Substitutions in a nanobody designed against mycoredoxin

The starting design was a 120-residue nanobody (VHH), modelled with its CDR3 lying along a surface loop of mycoredoxin from Actinomycetota.

Target sequence: MRLAGDMSAFTMYTTPWCGFCFRLKGQLKREKIDFDEVNIEAQPDAAELVAKINNGNQTVPTLVFSDGSSMTNPSVREVTAKLATL

Starting nanobody: QVQLVESGGGVVQPGRSLRLSCAASGFIFGVIFLGWYRQAPGKQRELVASIIIIDGTTNYADSVKGRFTISRDNSKNTMYLQMNSLKPEDTAVYYCATIISSPGGTTIYWGQGTQVTVSS

Backbone model:
Amino acid sequence: MRLAGDMSAFTMYTTPWCGFCFRLKGQLKREKIDFDEVNIEAQPDAAELVAKINNGNQTVPTLVFSDGSSMTNPSVREVTAKLATL
Amino acid sequence: QVQLVESGGGVVQPGRSLRLSCAASGFIFGVIFLGWYRQAPGKQRELVASIIIIDGTTNYADSVKGRFTISRDNSKNTMYLQMNSLKPEDTAVYYCATIISSPGGTTIYWGQGTQVTVSS
């Protein structure tokens, strides 16, 4: 359980061989945006969640926000716009 | 949609060999990675061998170097894992995986797995 001051706005589901993931992570870090990261190759329950979001496909990066909504392979601009609504 | 089907698993004595096959079907475009993973009882799934598609680089887990060889036959959309000098420690379910990159993101496809059991 995360405390209120320690909550990330979203979790990013990734793999080690994902170029989109590396680029988005770099862009988010430059914007000083914190997030949790989960490697779906190592965690079958995370892979299942990602597949449910993506019509059966384990497609990354997939972001799951604190309000339960998700985005698949978004731009940093799309992520920041979403965060402004939370 | 991509489907992967493994075959070639079985029960063998230590020191023997097996060759695993992974046949891919469906629309196969944008593949960037081919890999064999394994999961032994009570352990996490681990990468055993891989091919990086852009330059053909192969990689192996230290525990299998010199004994296992990953290869592919693009004309058959099939990849292989030649497993020589098998040890009881190699007992696991073996999974093939392919990673495909497209504008919508990067997607992993897994086979359903094939059991390899090495025992006397």

Residues are numbered sequentially along each chain, not by an antibody scheme. In CDR3, T106 and I108 formed backbone-to-backbone hydrogen bonds with target V60 and Q58, respectively. Between them, T107 rested on target Q58 and hydrogen-bonded to T59. T106 also lay against target C18, and I108 against T15, I40 and E41. Nanobody F33, I52 and I99 gathered around target W17. Further hydrogen bonds joined framework Y37 to target E41, framework W110 to target Q58, and the backbone of P103 in CDR3 to target N73.

All structures and binding changes came from a structure prediction model and its scoring of the interface, not from experiments. Each step modified the baseline, the top-ranked design up to that point, and was compared with it.

The first step, T107N in CDR3, was predicted to diminish binding sharply. Threonine had engaged target Q58 and T59, whereas the asparagine variant could not be placed reliably. Asparagine is also polar, but it is not branched next to the backbone and its hydrogen-bonding groups sit farther out, so polarity alone was apparently not enough.

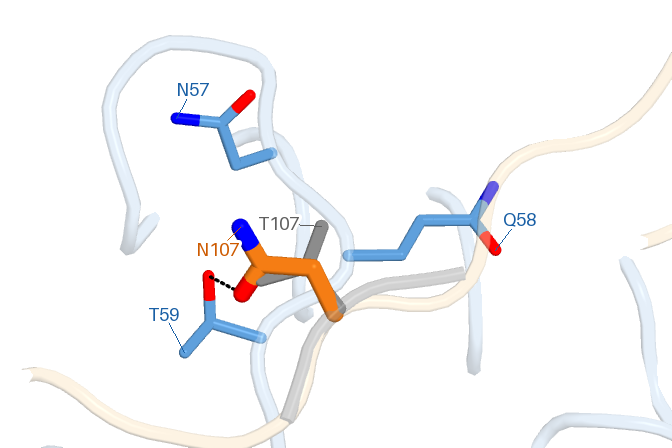
T107N near target N57, Q58 and T59, with the old side chain in gray, the new one in orange and target residues in blue. In every panel, a dashed line is a polar contact in that particular model; a bond that most other predictions lack is treated as absent in the text.

Step 2 paired substitutions in CDR1 and CDR3, F33M/I108G, and ranked far lower. Methionine replaced the aromatic ring beside target W17, and glycine removed the side chain that had met target T15, I40 and E41. No dependable binding mode emerged, and either loss could have been responsible.

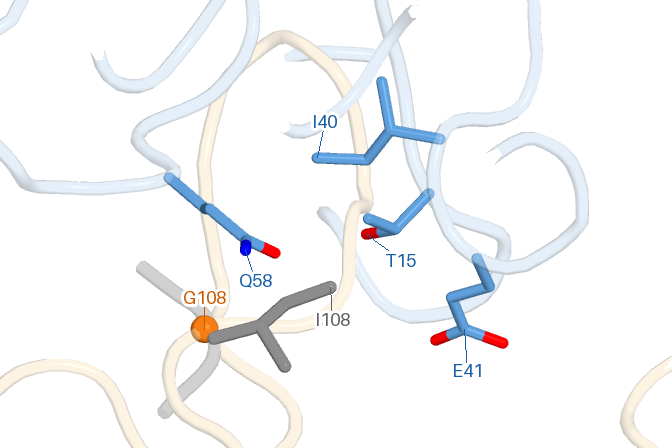
I108G overlaid on the baseline pose, with target T15, I40, E41 and Q58.

At the same positions, F33L/I108R underperformed the baseline in silico. Leucine kept a hydrophobic group for target W17, while arginine put a long, charged chain in place of a compact one. Although arginine can pair with a glutamate such as target E41, the pose was too uncertain to show any such interaction.

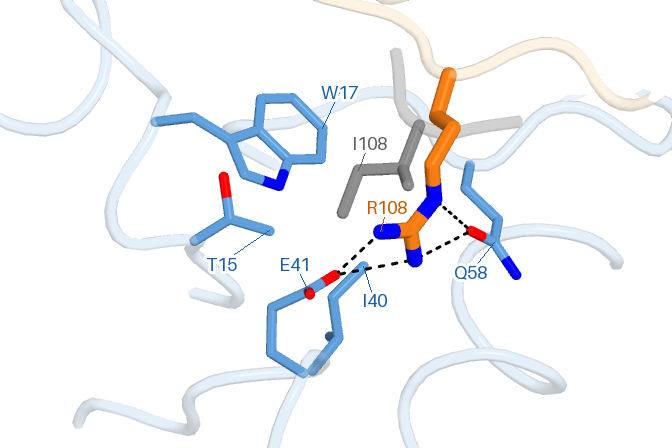
I108R with target T15, W17, I40, E41 and Q58.

Step 4, T107V/Y109S in CDR3, was far inferior by the score. Valine has the shape of threonine but no hydroxyl to offer target T59, and serine removed a ring that had only grazed target N57. The complex was not confidently predicted. The missing hydroxyl was a plausible cause, but the effects of the two substitutions could not be separated.

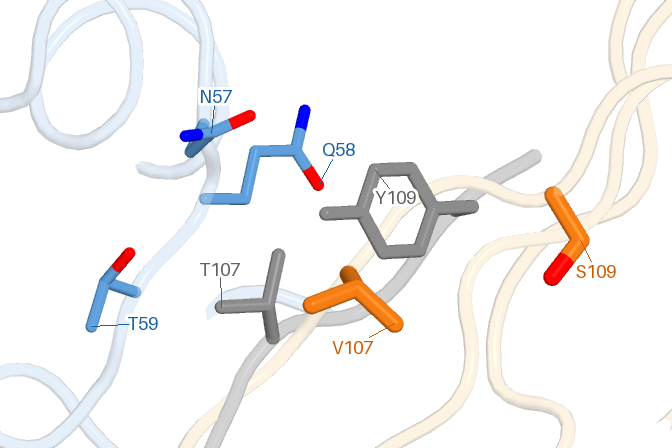
T107V/Y109S with target N57, Q58 and T59.

Next came T107E/I108N, which ranked much lower. Both original residues belonged to the stretch of CDR3 that followed target Q58 to V60. The variant had no trustworthy pose, but a longer, charged side chain at 107 and a polar amide in place of the hydrophobic I108 may each have disturbed that fit.

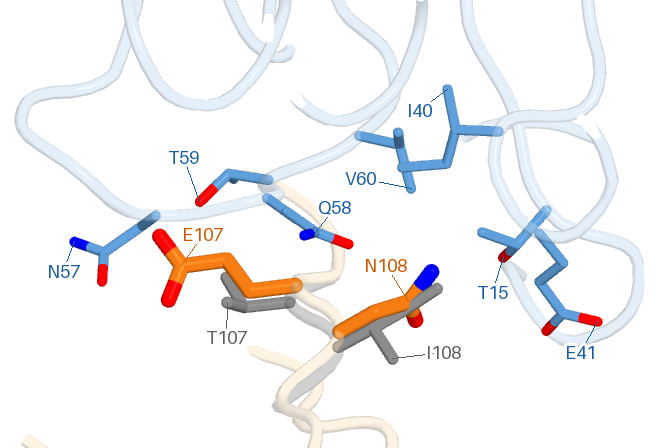
T107E/I108N overlaid on the baseline pose, with target T15, I40, E41 and N57 to V60.

In step 6, F33W/T106Y was predicted to diminish binding greatly. Nanobody F33 had leaned on target W17, and T106 had sat against target C18 with its backbone bonded to V60. Both replacements were bulkier, so crowding was possible, though the placement was too doubtful to confirm it.

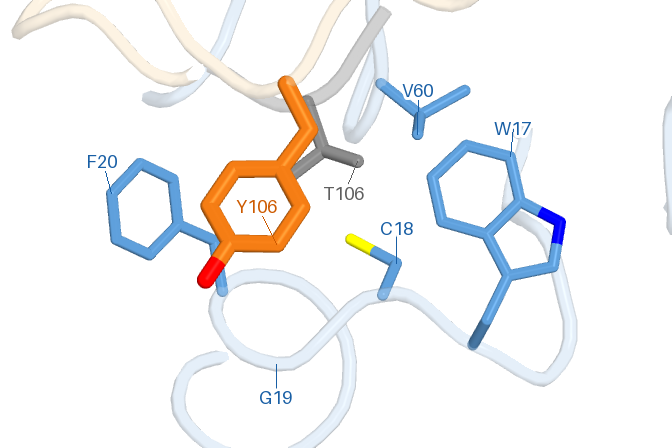
T106Y with target W17, C18, G19, F20 and V60.

The CDR3 pair S102L/T107S underperformed by a wide margin in silico. Leucine added bulk where S102 had only brushed target F20. Serine at 107 kept a hydroxyl but lacked the methyl group that may have helped seat threonine on target Q58. Without a reliable pose, the cause remained open, and the starting design was still the baseline.

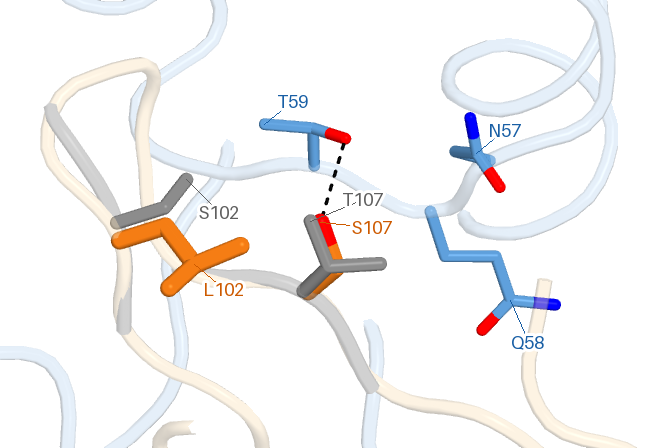
S102L/T107S with target N57, Q58 and T59.

Step 8, I32L/I99M, was predicted to boost binding and became the baseline. In CDR1, position 32 went from a faint contact with target W17 to no consistent contact. In CDR3, M99 kept the contact with W17 and also reached target T15, while nanobody T106 and T107 lost their packing against target C18 and Q58. The longer, flexible methionine offered a possible explanation, but it was not tested alone.

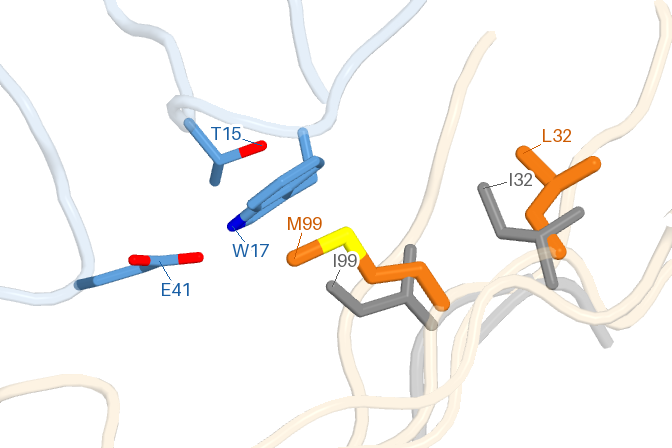
I32L/I99M with target T15, W17 and E41.

On that background, T106Q ranked higher and was carried forward. T106 had been left with only its backbone bond to target V60. Glutamine kept that bond, lay against target C18 and F20, and hydrogen-bonded to the backbone of G19 and F20 in a target helix. Nearby, nanobody T107 regained its packing with target Q58, and I108 left target T15 and I40 to sit against E41 and Q58. Better coverage of the C18 and F20 surface probably contributed to the gain.

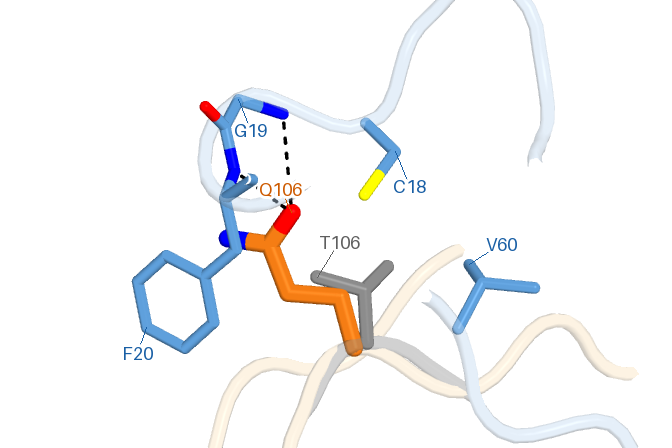
T106Q with target C18, G19, F20 and V60.

Step 10, L32V/Q106V, ranked about level with the baseline and was not adopted. Position 32 still had no lasting contact. V106 lost the hydrogen bonds to target G19 and F20 but kept the packing with C18 and F20 and the backbone bond to V60, while nanobody I108 lost contact with target E41. This suggested that packing at 106 mattered more than the extra hydrogen bonds, although the substitution at 32 could have masked a cost.

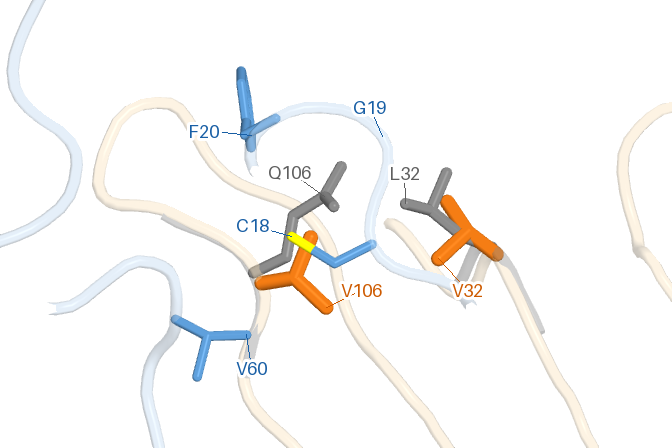
L32V/Q106V with target C18, G19, F20 and V60.

The single substitution T107L was far inferior by the score. Leucine lay against target N57 instead of Q58, and the hydrogen bond to T59 disappeared. The nanobody shifted, separating its framework L47 from target W17, P103 from target N73, and I108 from target E41. Together with T107N, this implied that the small, branched, hydroxyl-bearing threonine helped position the whole interface.

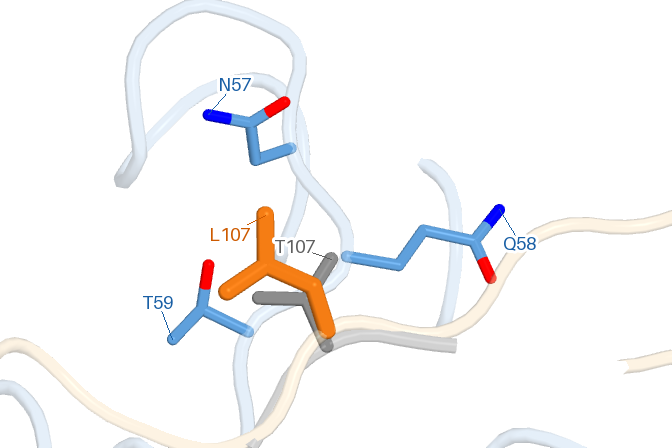
T107L with target N57, Q58 and T59.

In step 12, F33K was predicted to diminish binding. Lysine still lay against target W17, but a flexible, charged chain probably matched the flat indole less well than a phenyl ring had. Nanobody L47, M99 and I108 lost contact with target W17, T15 and E41, respectively, while framework Q44 picked up target A42.

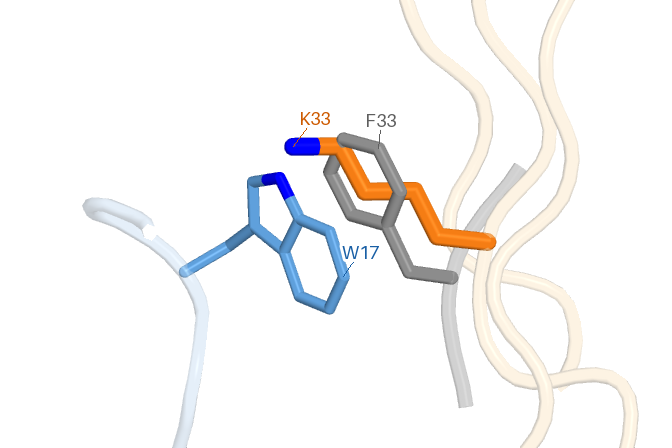
F33K beside target W17.

Step 13 changed neighbouring CDR3 serines, S101V/S102M, and ranked far lower. Each serine had only skimmed target F20. Valine now sat more fully against that ring, methionine stayed at its edge, and nanobody I108 lost contact with target E41. These modest changes did not explain so large a drop.

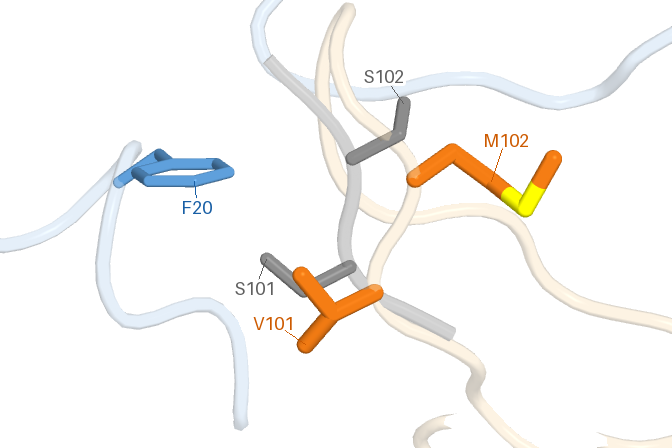
S101V/S102M beside target F20.

F33L/M99W heavily underperformed the baseline in silico. L33 still met target W17. Baseline M99 had nestled among target T15, W17 and C18, but tryptophan made only glancing contact with T15, W17 and E41. Nanobody Q106 lost its hydrogen bond to target F20 and I108 its contact with E41, while Q44 gained target A42. The rigid indole may have fitted poorly where methionine could bend, though F33L may have shared the cost.

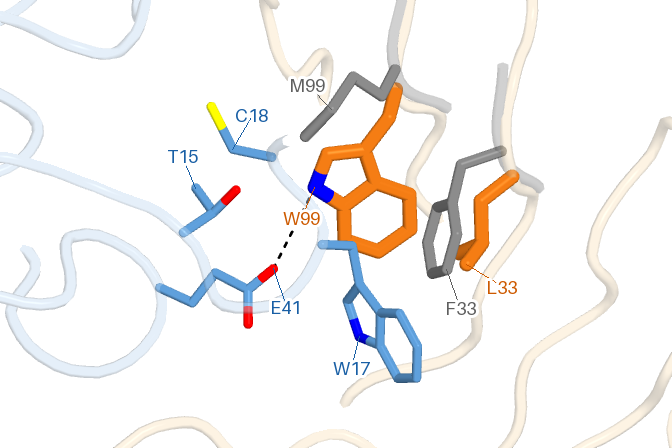
F33L/M99W with target T15, W17, C18 and E41.

Step 15, L32I/G104S, was superior by the score and became the baseline. Position 32 returned to its starting isoleucine, still without a stable target contact. In CDR3, S104 lightly touched target T59, T72 and N73, just as glycine had. The contacts did not account for the gain. Serine may have restrained the loop, but neither substitution was isolated.

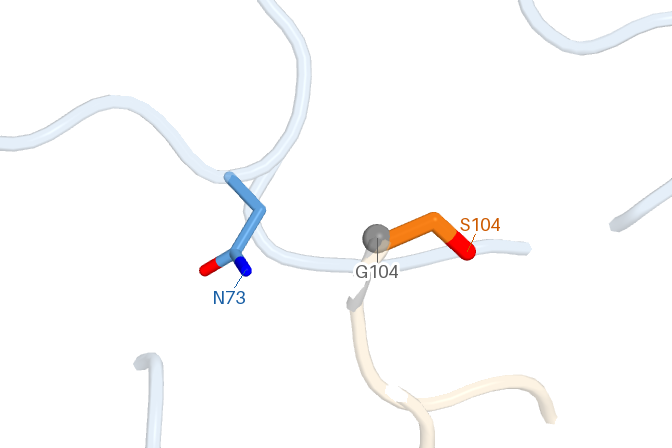
G104S beside target N73.

From this baseline, F33K/S101G was predicted to diminish binding substantially. Where F33 had rested on target W17, lysine only grazed W17 and E41, and G101 lost the slight contact with target F20. Nanobody Q106 also lost its hydrogen bond to F20. Framework Q44 met target A42, and framework R45 hydrogen-bonded to the backbone of target E41 and A42, but these additions apparently could not offset the losses in the CDRs.

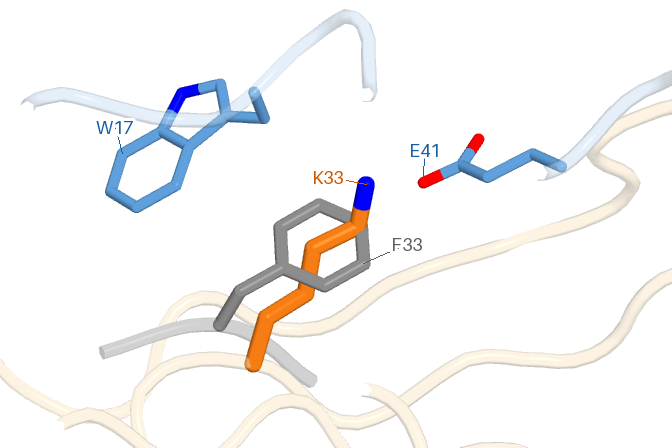
F33K with target W17 and E41.

Step 17, Q106I/I108D, ranked far lower. Isoleucine removed the amide available to bond with target G19 and F20, and aspartate put a negative charge where I108 had lain against target E41 and Q58. Repulsion from E41 was plausible, particularly since valine had been tolerated at 106, but the model gave no credible pose against which to check it.

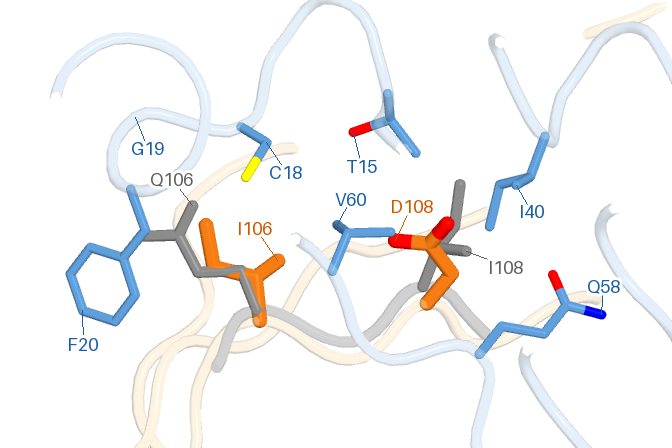
Q106I/I108D overlaid on the baseline pose, with target T15, C18, G19, F20, I40, Q58 and V60.

The best design overall was the one from step 15, which differed from the start by I99M/G104S/T106Q. It ranked far higher than the starting nanobody, and its interface was predicted with moderate confidence.

Final nanobody: QVQLVESGGGVVQPGRSLRLSCAASGFIFGVIFLGWYRQAPGKQRELVASIIIIDGTTNYADSVKGRFTISRDNSKNTMYLQMNSLKPEDTAVYYCATMISSPSGQTIYWGQGTQVTVSS

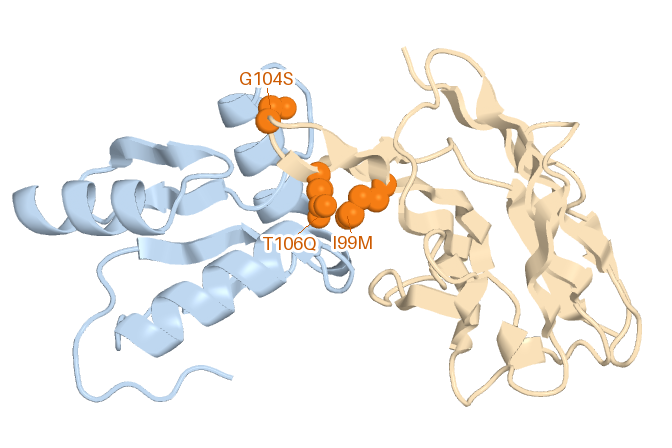
The final complex, with the target in pale blue, the nanobody in pale orange and the side chains that differ from the start as orange spheres.

Against this target, the predictions favored a CDR3 whose backbone paired with target Q58 and V60, with threonine at 107 bonding to T59. Beside it, they favored glutamine at 106 covering target C18 and F20, with valine an apparent alternative, and a hydrophobic isoleucine at 108. Around target W17, the top designs had phenylalanine at 33 and a flexible methionine at 99 reaching T15 and C18. Framework Y37, L47 and W110 and the backbone of P103 completed the modelled interface but were never varied. Support for M99, S104 and I108 came only from paired substitutions.

The predictions argued most clearly against replacing nanobody T107 or putting lysine at 33. Less directly, they disfavored glycine, polar or charged residues at 108, large aromatics at 99 or 106, and larger hydrophobic residues at 101 and 102. Extra contacts at the rim brought no net predicted benefit when those at the centre were lost.